Side-chain swaps in a minibinder against a ring-hydroxylating dioxygenase subunit

The target is the beta subunit of a ring-hydroxylating dioxygenase from Novosphingobium.

Target sequence: MSAPSQDLLARMALTFEAQQFLYAEARLLDTQNYKAWLELVTDDIHYWAPVVESRERRHRAGHYVAAADESAYFDDTRATLGMRVARLGFPGAWAEVPPSRMTRLISNVEVGEQGAEDIPVRSCFYLFRSRLETEEDSYHGVREDVLRRVDGELRLARRKIIFAQSVLTARSITTFL

Starting binder sequence: SIKELVEKIIENPDSAEEVIKQLIKEYPEKKEVAKQFLKDFEEHDEEEKISWAKFFKKYLKKQ

Modelled complex:
Amino acid sequence: MSAPSQDLLARMALTFEAQQFLYAEARLLDTQNYKAWLELVTDDIHYWAPVVESRERRHRAGHYVAAADESAYFDDTRATLGMRVARLGFPGAWAEVPPSRMTRLISNVEVGEQGAEDIPVRSCFYLFRSRLETEEDSYHGVREDVLRRVDGELRLARRKIIFAQSVLTARSITTFL
Amino acid sequence: SIKELVEKIIENPDSAEEVIKQLIKEYPEKKEVAKQFLKDFEEHDEEEKISWAKFFKKYLKKQ
Repeated sequence: MSAPSQDLLARMALTFEAQQFLYAEARLLDTQNYKAWLELVTDDIHYWAPVVESRERRHRAGHYVAAADESAYFDDTRATLGMRVARLGFPGAWAEVPPSRMTRLISNVEVGEQGAEDIPVRSCFYLFRSRLETEEDSYHGVREDVLRRVDGELRLARRKIIFAQSVLTARSITTFL
Repeated sequence: SIKELVEKIIENPDSAEEVIKQLIKEYPEKKEVAKQFLKDFEEHDEEEKISWAKFFKKYLKKQ
């Protein structure tokens, strides 16, 4: 049995590293440690979850269809993500008592062609959330990420979230994906 | 001051759009968070609007 090529070994190592980042991130979010989560993102992050139109088809060859109004569940910079995190911790902001129990399953991790410092990563997610034994919901879909190596450690530089379900209102999403 | 501008929103929530426009004019570096505040503010009911404005005032002071 021949040894894997050096190119394959490099991709395996990068994929494992990306998986470890995504799993550590998921644990921070599941425990609602949002301040620590913000330390994992870059200063220039774009965190975007567009509302996906199911009726409109793109023109062939990648021409865009007329965009819906600029509706998005998230369309955030580092600054507005910071404000969302601060709001969740504000005492008069309807904080959950008791806090939700959350579990994220992250799977189908694929690492794309790496640029100089940027690593494209695709994953699937499934978030299960329960509160007060009678309030349960879930979210699932795909994330298209860019991870960036900063001082030897990976950080999240871009996340596009494409839900694979109908999500009726952005105000019902009181966590991150 | 930023504090005084946001206090106007607390005192009269209907003034939010006008006050936020002034806030962005005087403090352009706060444009992104001010726009997000206004979007979320408009989606809250009356009780939540006051709470959201009080949060925003404290948040901007900390900045």

All structures and effects on binding described here are computed predictions, not measurements.

Round 1. The swaps K54L/Y59P are expected to reduce affinity sharply relative to the starting design. Both sit in binder helix 4, where Lys54 only grazes target Phe90 and Tyr59 rests against target Met83 and Ala86. The variant cannot be placed reliably on the target. Proline removes the aromatic ring and disrupts helical hydrogen bonding, so it is the likelier cause, though the swaps are not separated.

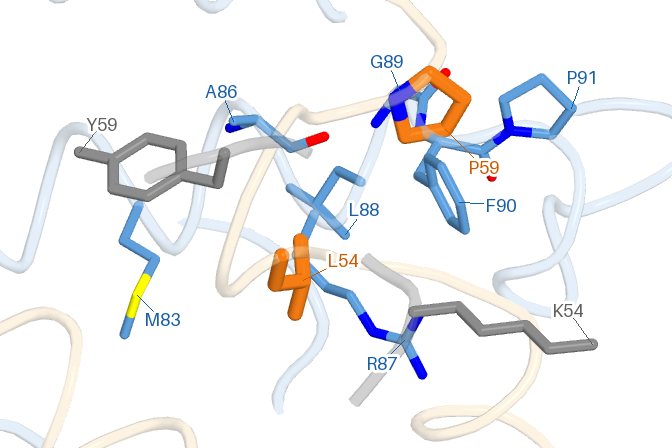
Y59P and K54L laid onto the earlier pose near target Met83, Ala86 and Phe90, with old side chains gray, new ones orange and target residues blue. Each close-up shows one of several predicted models, with close polar atoms joined by dashes; a bond that most other predictions lack is treated as absent in the text.

Round 2. Q36L, in binder helix 3, is predicted to be beneficial. Gln36 touches only Met83 on the target, whereas leucine lies against Thr80, Met83 and Arg84, all on one target helix. Its nonpolar side chain probably suits the methionine and the carbon-rich parts of the other two better than an amide does. Binder Asp40 also gains a salt bridge to target Arg87. This variant becomes the best design so far.

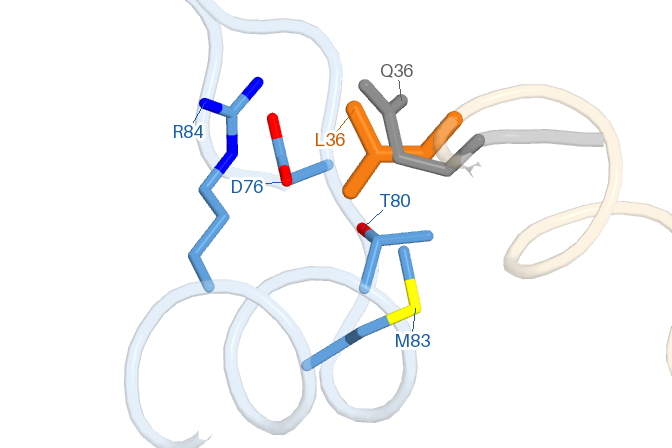
Q36L beside target Thr80, Met83 and Arg84.

Round 3. With K39H/W52L, predicted binding is essentially unchanged. In binder helix 3, Lys39 brushes target Ala72, and histidine finds no lasting partner. In helix 4, Leu52 touches target Arg87 and Trp94 just as Trp52 does, which suggests that the large ring is dispensable. Binder Ser51 also comes against target Trp94. Neither swap is kept.

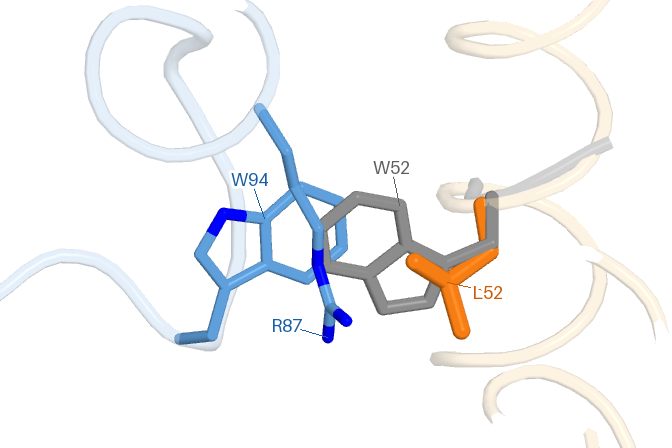
W52L with target Arg87 and Trp94.

Round 4. E32K/E48W is predicted to be strongly deleterious. Binder Glu32, in helix 3, touches and hydrogen-bonds to target Thr77, while Glu48, in helix 4, skims target Ala93. The variant has no dependable bound structure. Losing two acids may be unfavorable near a target surface bearing several arginines, or tryptophan may be too bulky, but the contacts cannot decide. Both glutamates stay.

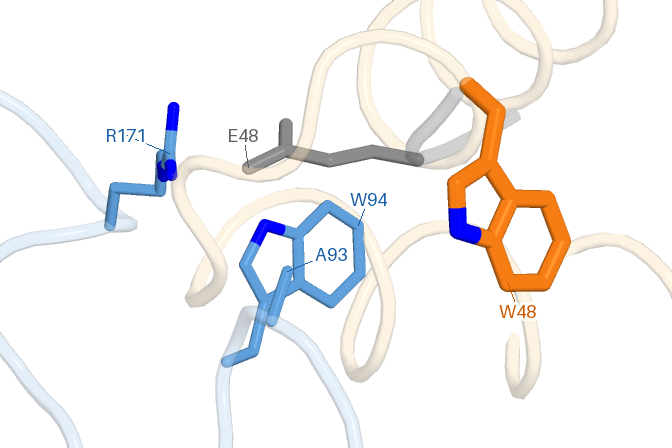
E48W laid onto the earlier pose near target Ala93, Trp94 and Arg171.

Round 5. The pair K39R/W52N is expected to enhance affinity. Where binder Lys39 hardly reaches target Ala72, arginine hydrogen-bonds to the backbone of that loop residue, although its positive charge lies close to target Arg84. Binder Asn52 gives up tryptophan's packing against target Arg87 and Trp94, retaining only a light touch on Arg87. The new hydrogen bond may outweigh these costs, but neither swap can be credited alone. Both enter the best design so far.

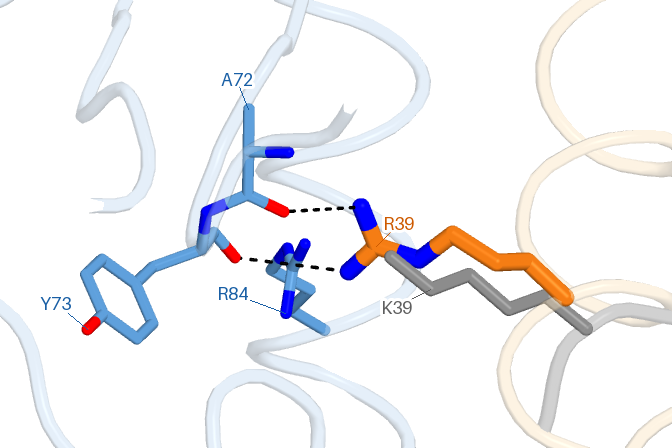
K39R among target Ala72, Tyr73 and Arg84.

Round 6. Predicted binding is improved by D14G/H44S. Binder position 14 lies in helix 2 and position 44 in a loop, and neither makes lasting contact with the target before or after the swaps. The contacts therefore do not explain the gain, which might arise within the binder's own fold. Both swaps are carried forward.

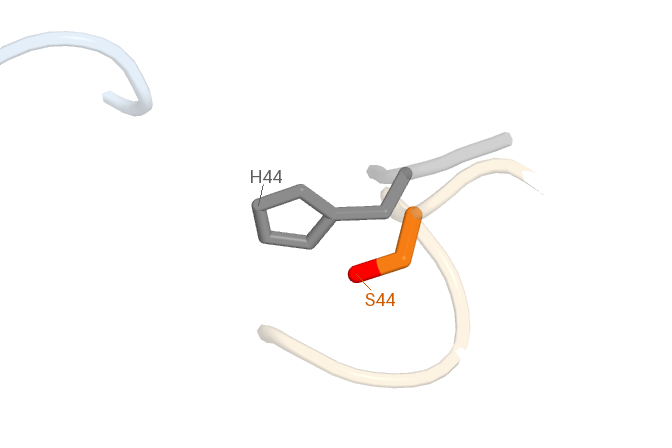
H44S, with no target residue near enough to be drawn.

Round 7. S15T/Y59F is predicted to be neutral. Binder position 15, in helix 2, stays clear of the target with either side chain. Phe59 covers target Met83 and Ala86 as Tyr59 does, suggesting that this nonpolar patch uses the ring and has little need of the hydroxyl. The best design so far is unchanged.

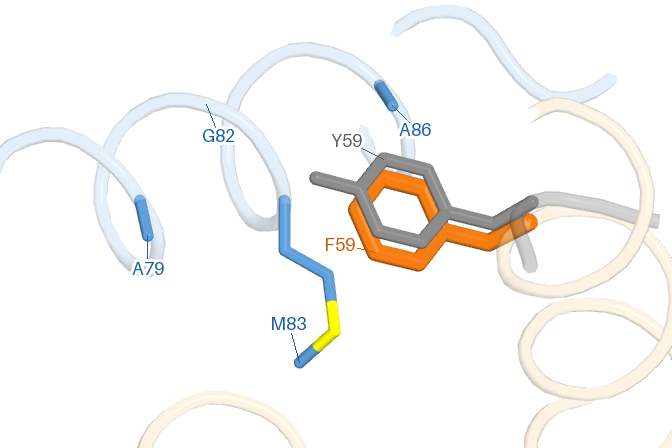
Y59F near target Ala79, Gly82, Met83 and Ala86.

Round 8. A large loss of affinity is expected from F37Y/F55V. Binder Phe37, in helix 3, is only at the edge of target Met83, but Phe55, in helix 4, spans target Met83, Ala86, Arg87 and Phe90. No reliable complex emerges. Valine is probably too short to cover that surface, though the added hydroxyl at 37 could also disturb the binder's fold. The pair is discarded.

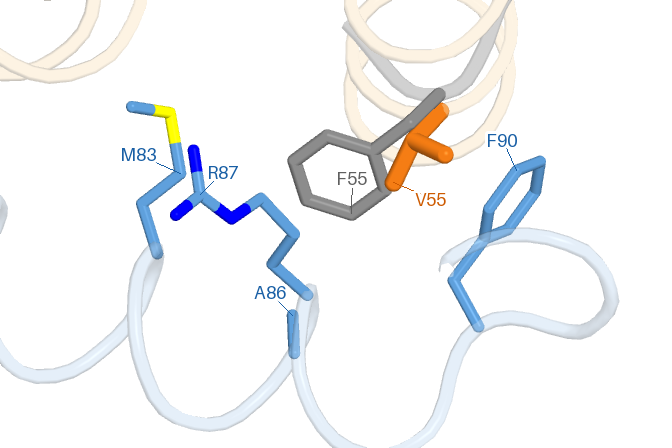
F55V laid onto the earlier pose against target Met83, Ala86, Arg87 and Phe90.

Round 9. For R39N/K58R, predicted binding is greatly reduced. Binder Asn39 loses arginine's hydrogen bond to the backbone of target Ala72 and makes no persistent contact in its place. In binder helix 4, Arg58 leans on target Phe90 just as Lys58 does. The visible difference is thus at 39, where asparagine seems too short to reach the loop, although the swap at 58 may contribute. Arg39 and Lys58 remain.

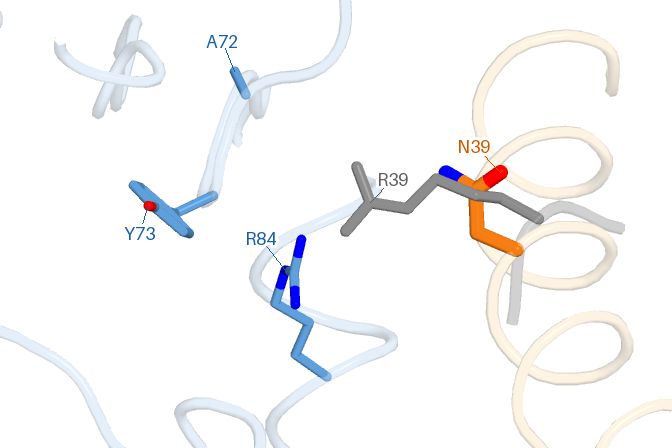
R39N near target Ala72, Tyr73 and Arg84.

Round 10. L36K/R39F is expected to reduce affinity. Binder Lys36 still touches target Thr80 and Met83, but replaces leucine's packing against target Arg84 with a nearby like charge. Binder Phe39 meets target Glu70 and has no side-chain donor for the hydrogen bond to Ala72. Binder Val33 also loses contact with target Thr80. Either swap could account for the decline, and neither is adopted.

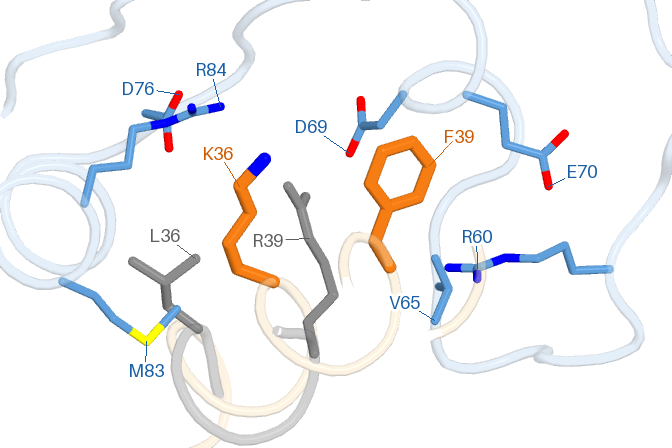
L36K and R39F with target residues including Glu70, Met83 and Arg84.

Round 11. The swaps E32M/F55Q are predicted to be highly deleterious. By now binder Glu32 has only a glancing contact with target Thr77 and Thr80, while binder Phe55 still lies across target Met83, Ala86, Arg87 and Phe90. The variant's position on the target is uncertain. A flexible, polar amide is probably a poor substitute for the ring on this largely nonpolar surface, though the methionine's share is unknown. The pair is dropped.

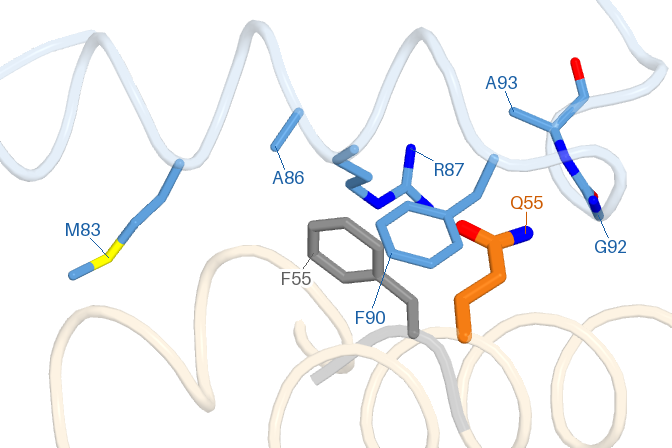
F55Q beside target Met83, Ala86, Arg87 and Phe90.

Round 12. Predicted binding falls steeply with L36F/F55S. Binder Leu36 and Phe55 both contact target Met83, from different helices, and with both replaced no trustworthy binding mode is found. Serine offers almost none of the ring's nonpolar surface, and phenylalanine may crowd the space beside target Thr80 and Arg84. Because the swaps come together, this says little about Phe36 itself. Neither is retained.

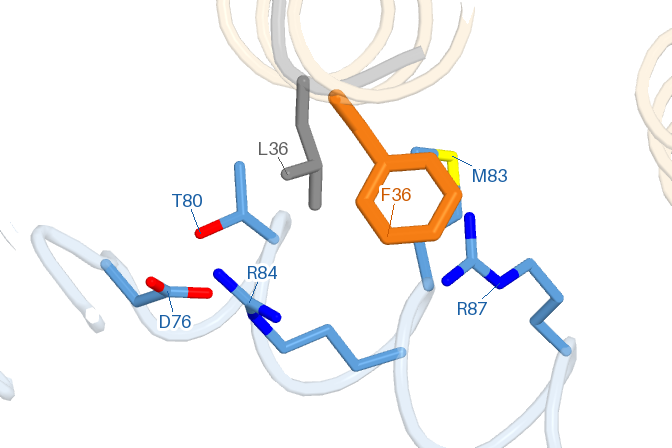
L36F laid onto the earlier pose near target Thr80, Met83 and Arg84.

Round 13. L36I/E48K is expected to reduce affinity substantially. Binder Ile36 keeps target Thr80 and Met83 but misses Arg84, perhaps because it branches nearer the backbone than leucine. Binder Glu48 rests on target Trp94, whereas lysine only skims Gly92 and Ala93. Elsewhere, binder Ser51 gains contact with target Gly92, but binder Val33 and Lys58 lose target Ala79 and Phe90, respectively. Altered shape and reversed charge may both matter, and the variant is set aside.

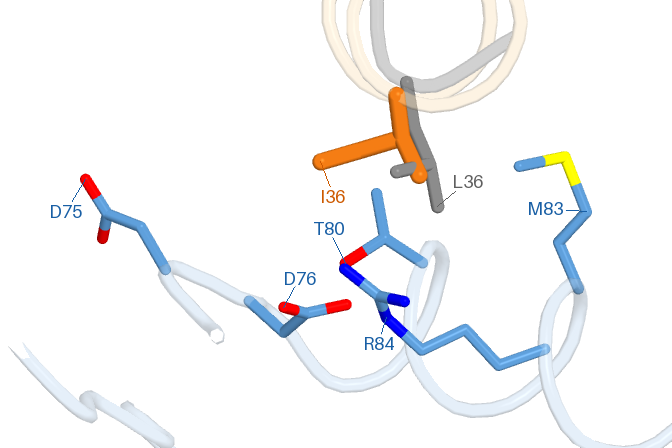
L36I beside target Thr80, Met83 and Arg84.

Round 14. With S51Q/F55Y, predicted binding is severely reduced. Binder Ser51, in helix 4, lightly touches target Phe90, Gly92 and Ala93, and binder Phe55 sits against target Met83, Ala86, Arg87 and Phe90. The variant yields no credible docked structure. Both swaps add polar bulk, so crowding or an unpaired hydroxyl could be responsible, but tyrosine is not tested alone. The best design so far stands.

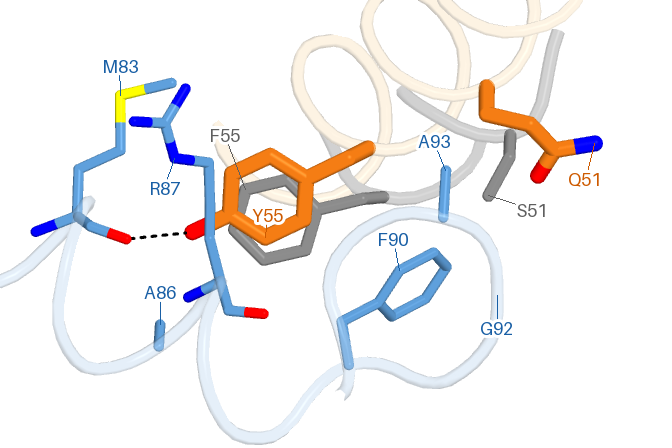
F55Y and S51Q near target Met83, Ala86, Arg87, Phe90 and Gly92.

Round 15. L36Q, which restores the starting residue, is predicted to be deleterious. Binder Gln36 touches target Thr80 and Met83 but not Arg84. Binder Val33 loses target Thr80, and binder Arg39 loses both its hydrogen bond to target Ala72 and its closeness to Arg84. This single swap confirms the preference seen in round 2 and suggests that leucine also helps seat its neighbors in helix 3. Leu36 stays.

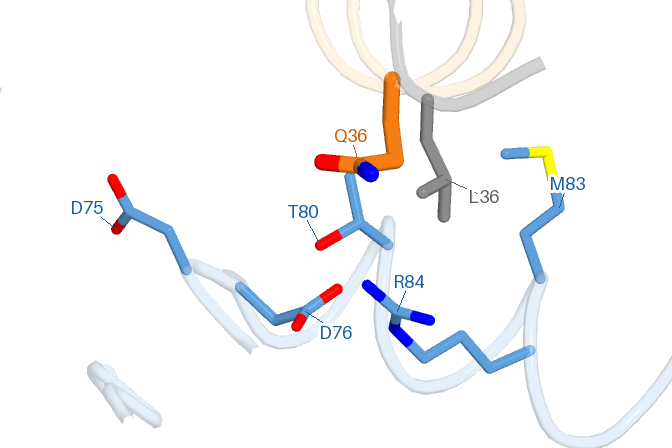
L36Q with target Thr80, Met83 and Arg84.

Round 16. On its own, Y59V is expected to reduce affinity drastically. Binder Tyr59 covers target Met83 and Ala86, and with valine the complex can no longer be modelled with confidence. Since phenylalanine is tolerated here, being nonpolar appears insufficient. The ring's reach probably matters, as may valine's weaker tendency to form helices. The swap is not kept.

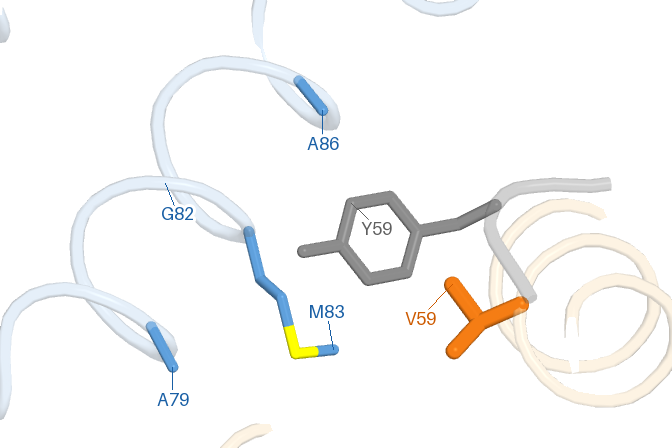
Y59V near target Ala79, Gly82, Met83 and Ala86.

Round 17. D40I/Y59F is predicted to be beneficial. Binder Asp40, in helix 3, no longer has a stable partner on the target, while isoleucine settles against target Arg87, probably using its hydrocarbon stretch. Binder Phe59 preserves the contacts with target Met83 and Ala86, although binder Lys58 loses target Phe90. Y59F belonged to a neutral pair in round 7, so Ile40 is the likelier source of the gain, though it is not isolated. Both swaps join the best design so far.

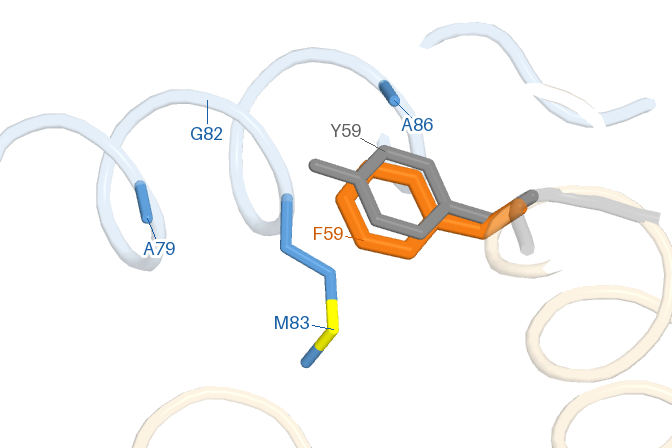
Y59F alongside target Ala79, Gly82, Met83 and Ala86.

Round 18. Predicted binding is much reduced by L36Q/N52W, and the binder shifts on the target. Binder Gln36 meets target Ala79 and Thr80 instead of leucine's Thr80, Met83 and Arg84. Binder Asn52 now hydrogen-bonds to target Arg87, and tryptophan trades that bond for packing against Met83, Arg84 and Arg87. Binder Phe37 gains target Met83 and binder Ile40 gains Thr80 and Met83, but binder Val33 loses Ala79, Thr80 and Met83. L36Q is already unfavorable alone, and the bulky tryptophan may help displace helix 3. Neither swap is kept.

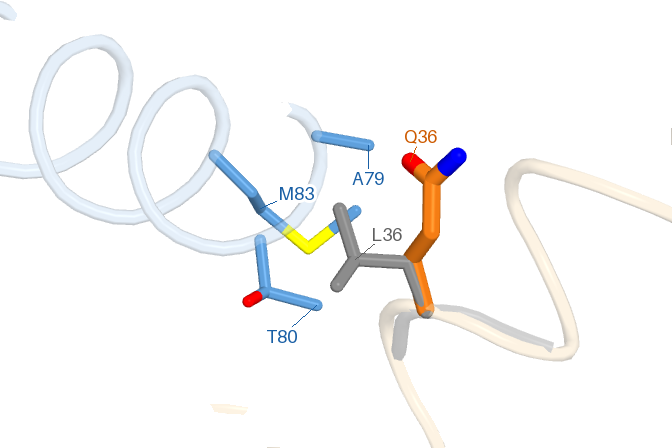
L36Q near target Ala79, Thr80 and Met83, with the old binder laid onto the new pose.

The best design overall comes from round 17 and carries D14G/Q36L/K39R/D40I/H44S/W52N/Y59F. Its interface is modelled with confidence, and its predicted binding is greatly improved over the start.

Final binder sequence: SIKELVEKIIENPGSAEEVIKQLIKEYPEKKEVAKLFLRIFEESDEEEKISNAKFFKKFLKKQ

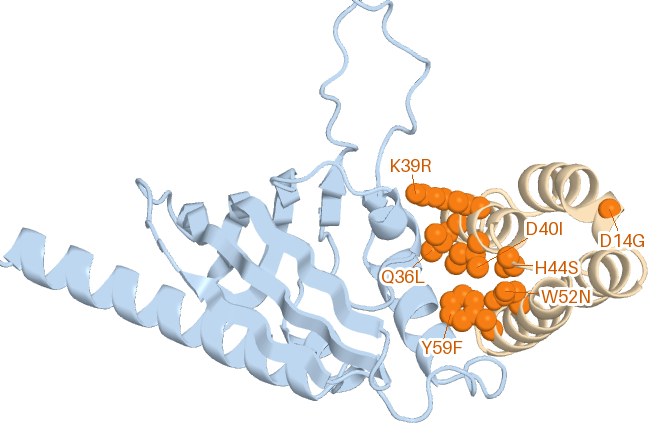
The final complex, with the target pale blue, the binder pale orange and side chains that differ from the start as orange spheres.

For this target, the predictions favor nonpolar side chains gathered around its Met83 and the surrounding helix. From binder helix 3, Val33 covers target Ala79, Thr80 and Met83, Leu36 extends to Arg84, and Ile40 lies against Arg87. Leucine at 36 has the most direct support. From binder helix 4, Phe55 spans target Met83, Ala86, Arg87 and Phe90, Phe56 adds to the cover on Met83, and position 59 favors an aromatic ring, either phenylalanine or tyrosine. At the margins, the favored design has a long hydrogen-bond donor, Arg39, reaching the backbone of target Ala72, and a compact polar residue, Asn52, bonding to target Arg87.

The predictions argue against glutamine at binder position 36 and valine at 59. Evidence from paired swaps also cautions against replacing Phe55, putting proline in helix 4, shortening Arg39 to asparagine, or placing lysine at 32, 36 or 48 near this arginine-bearing face of the target.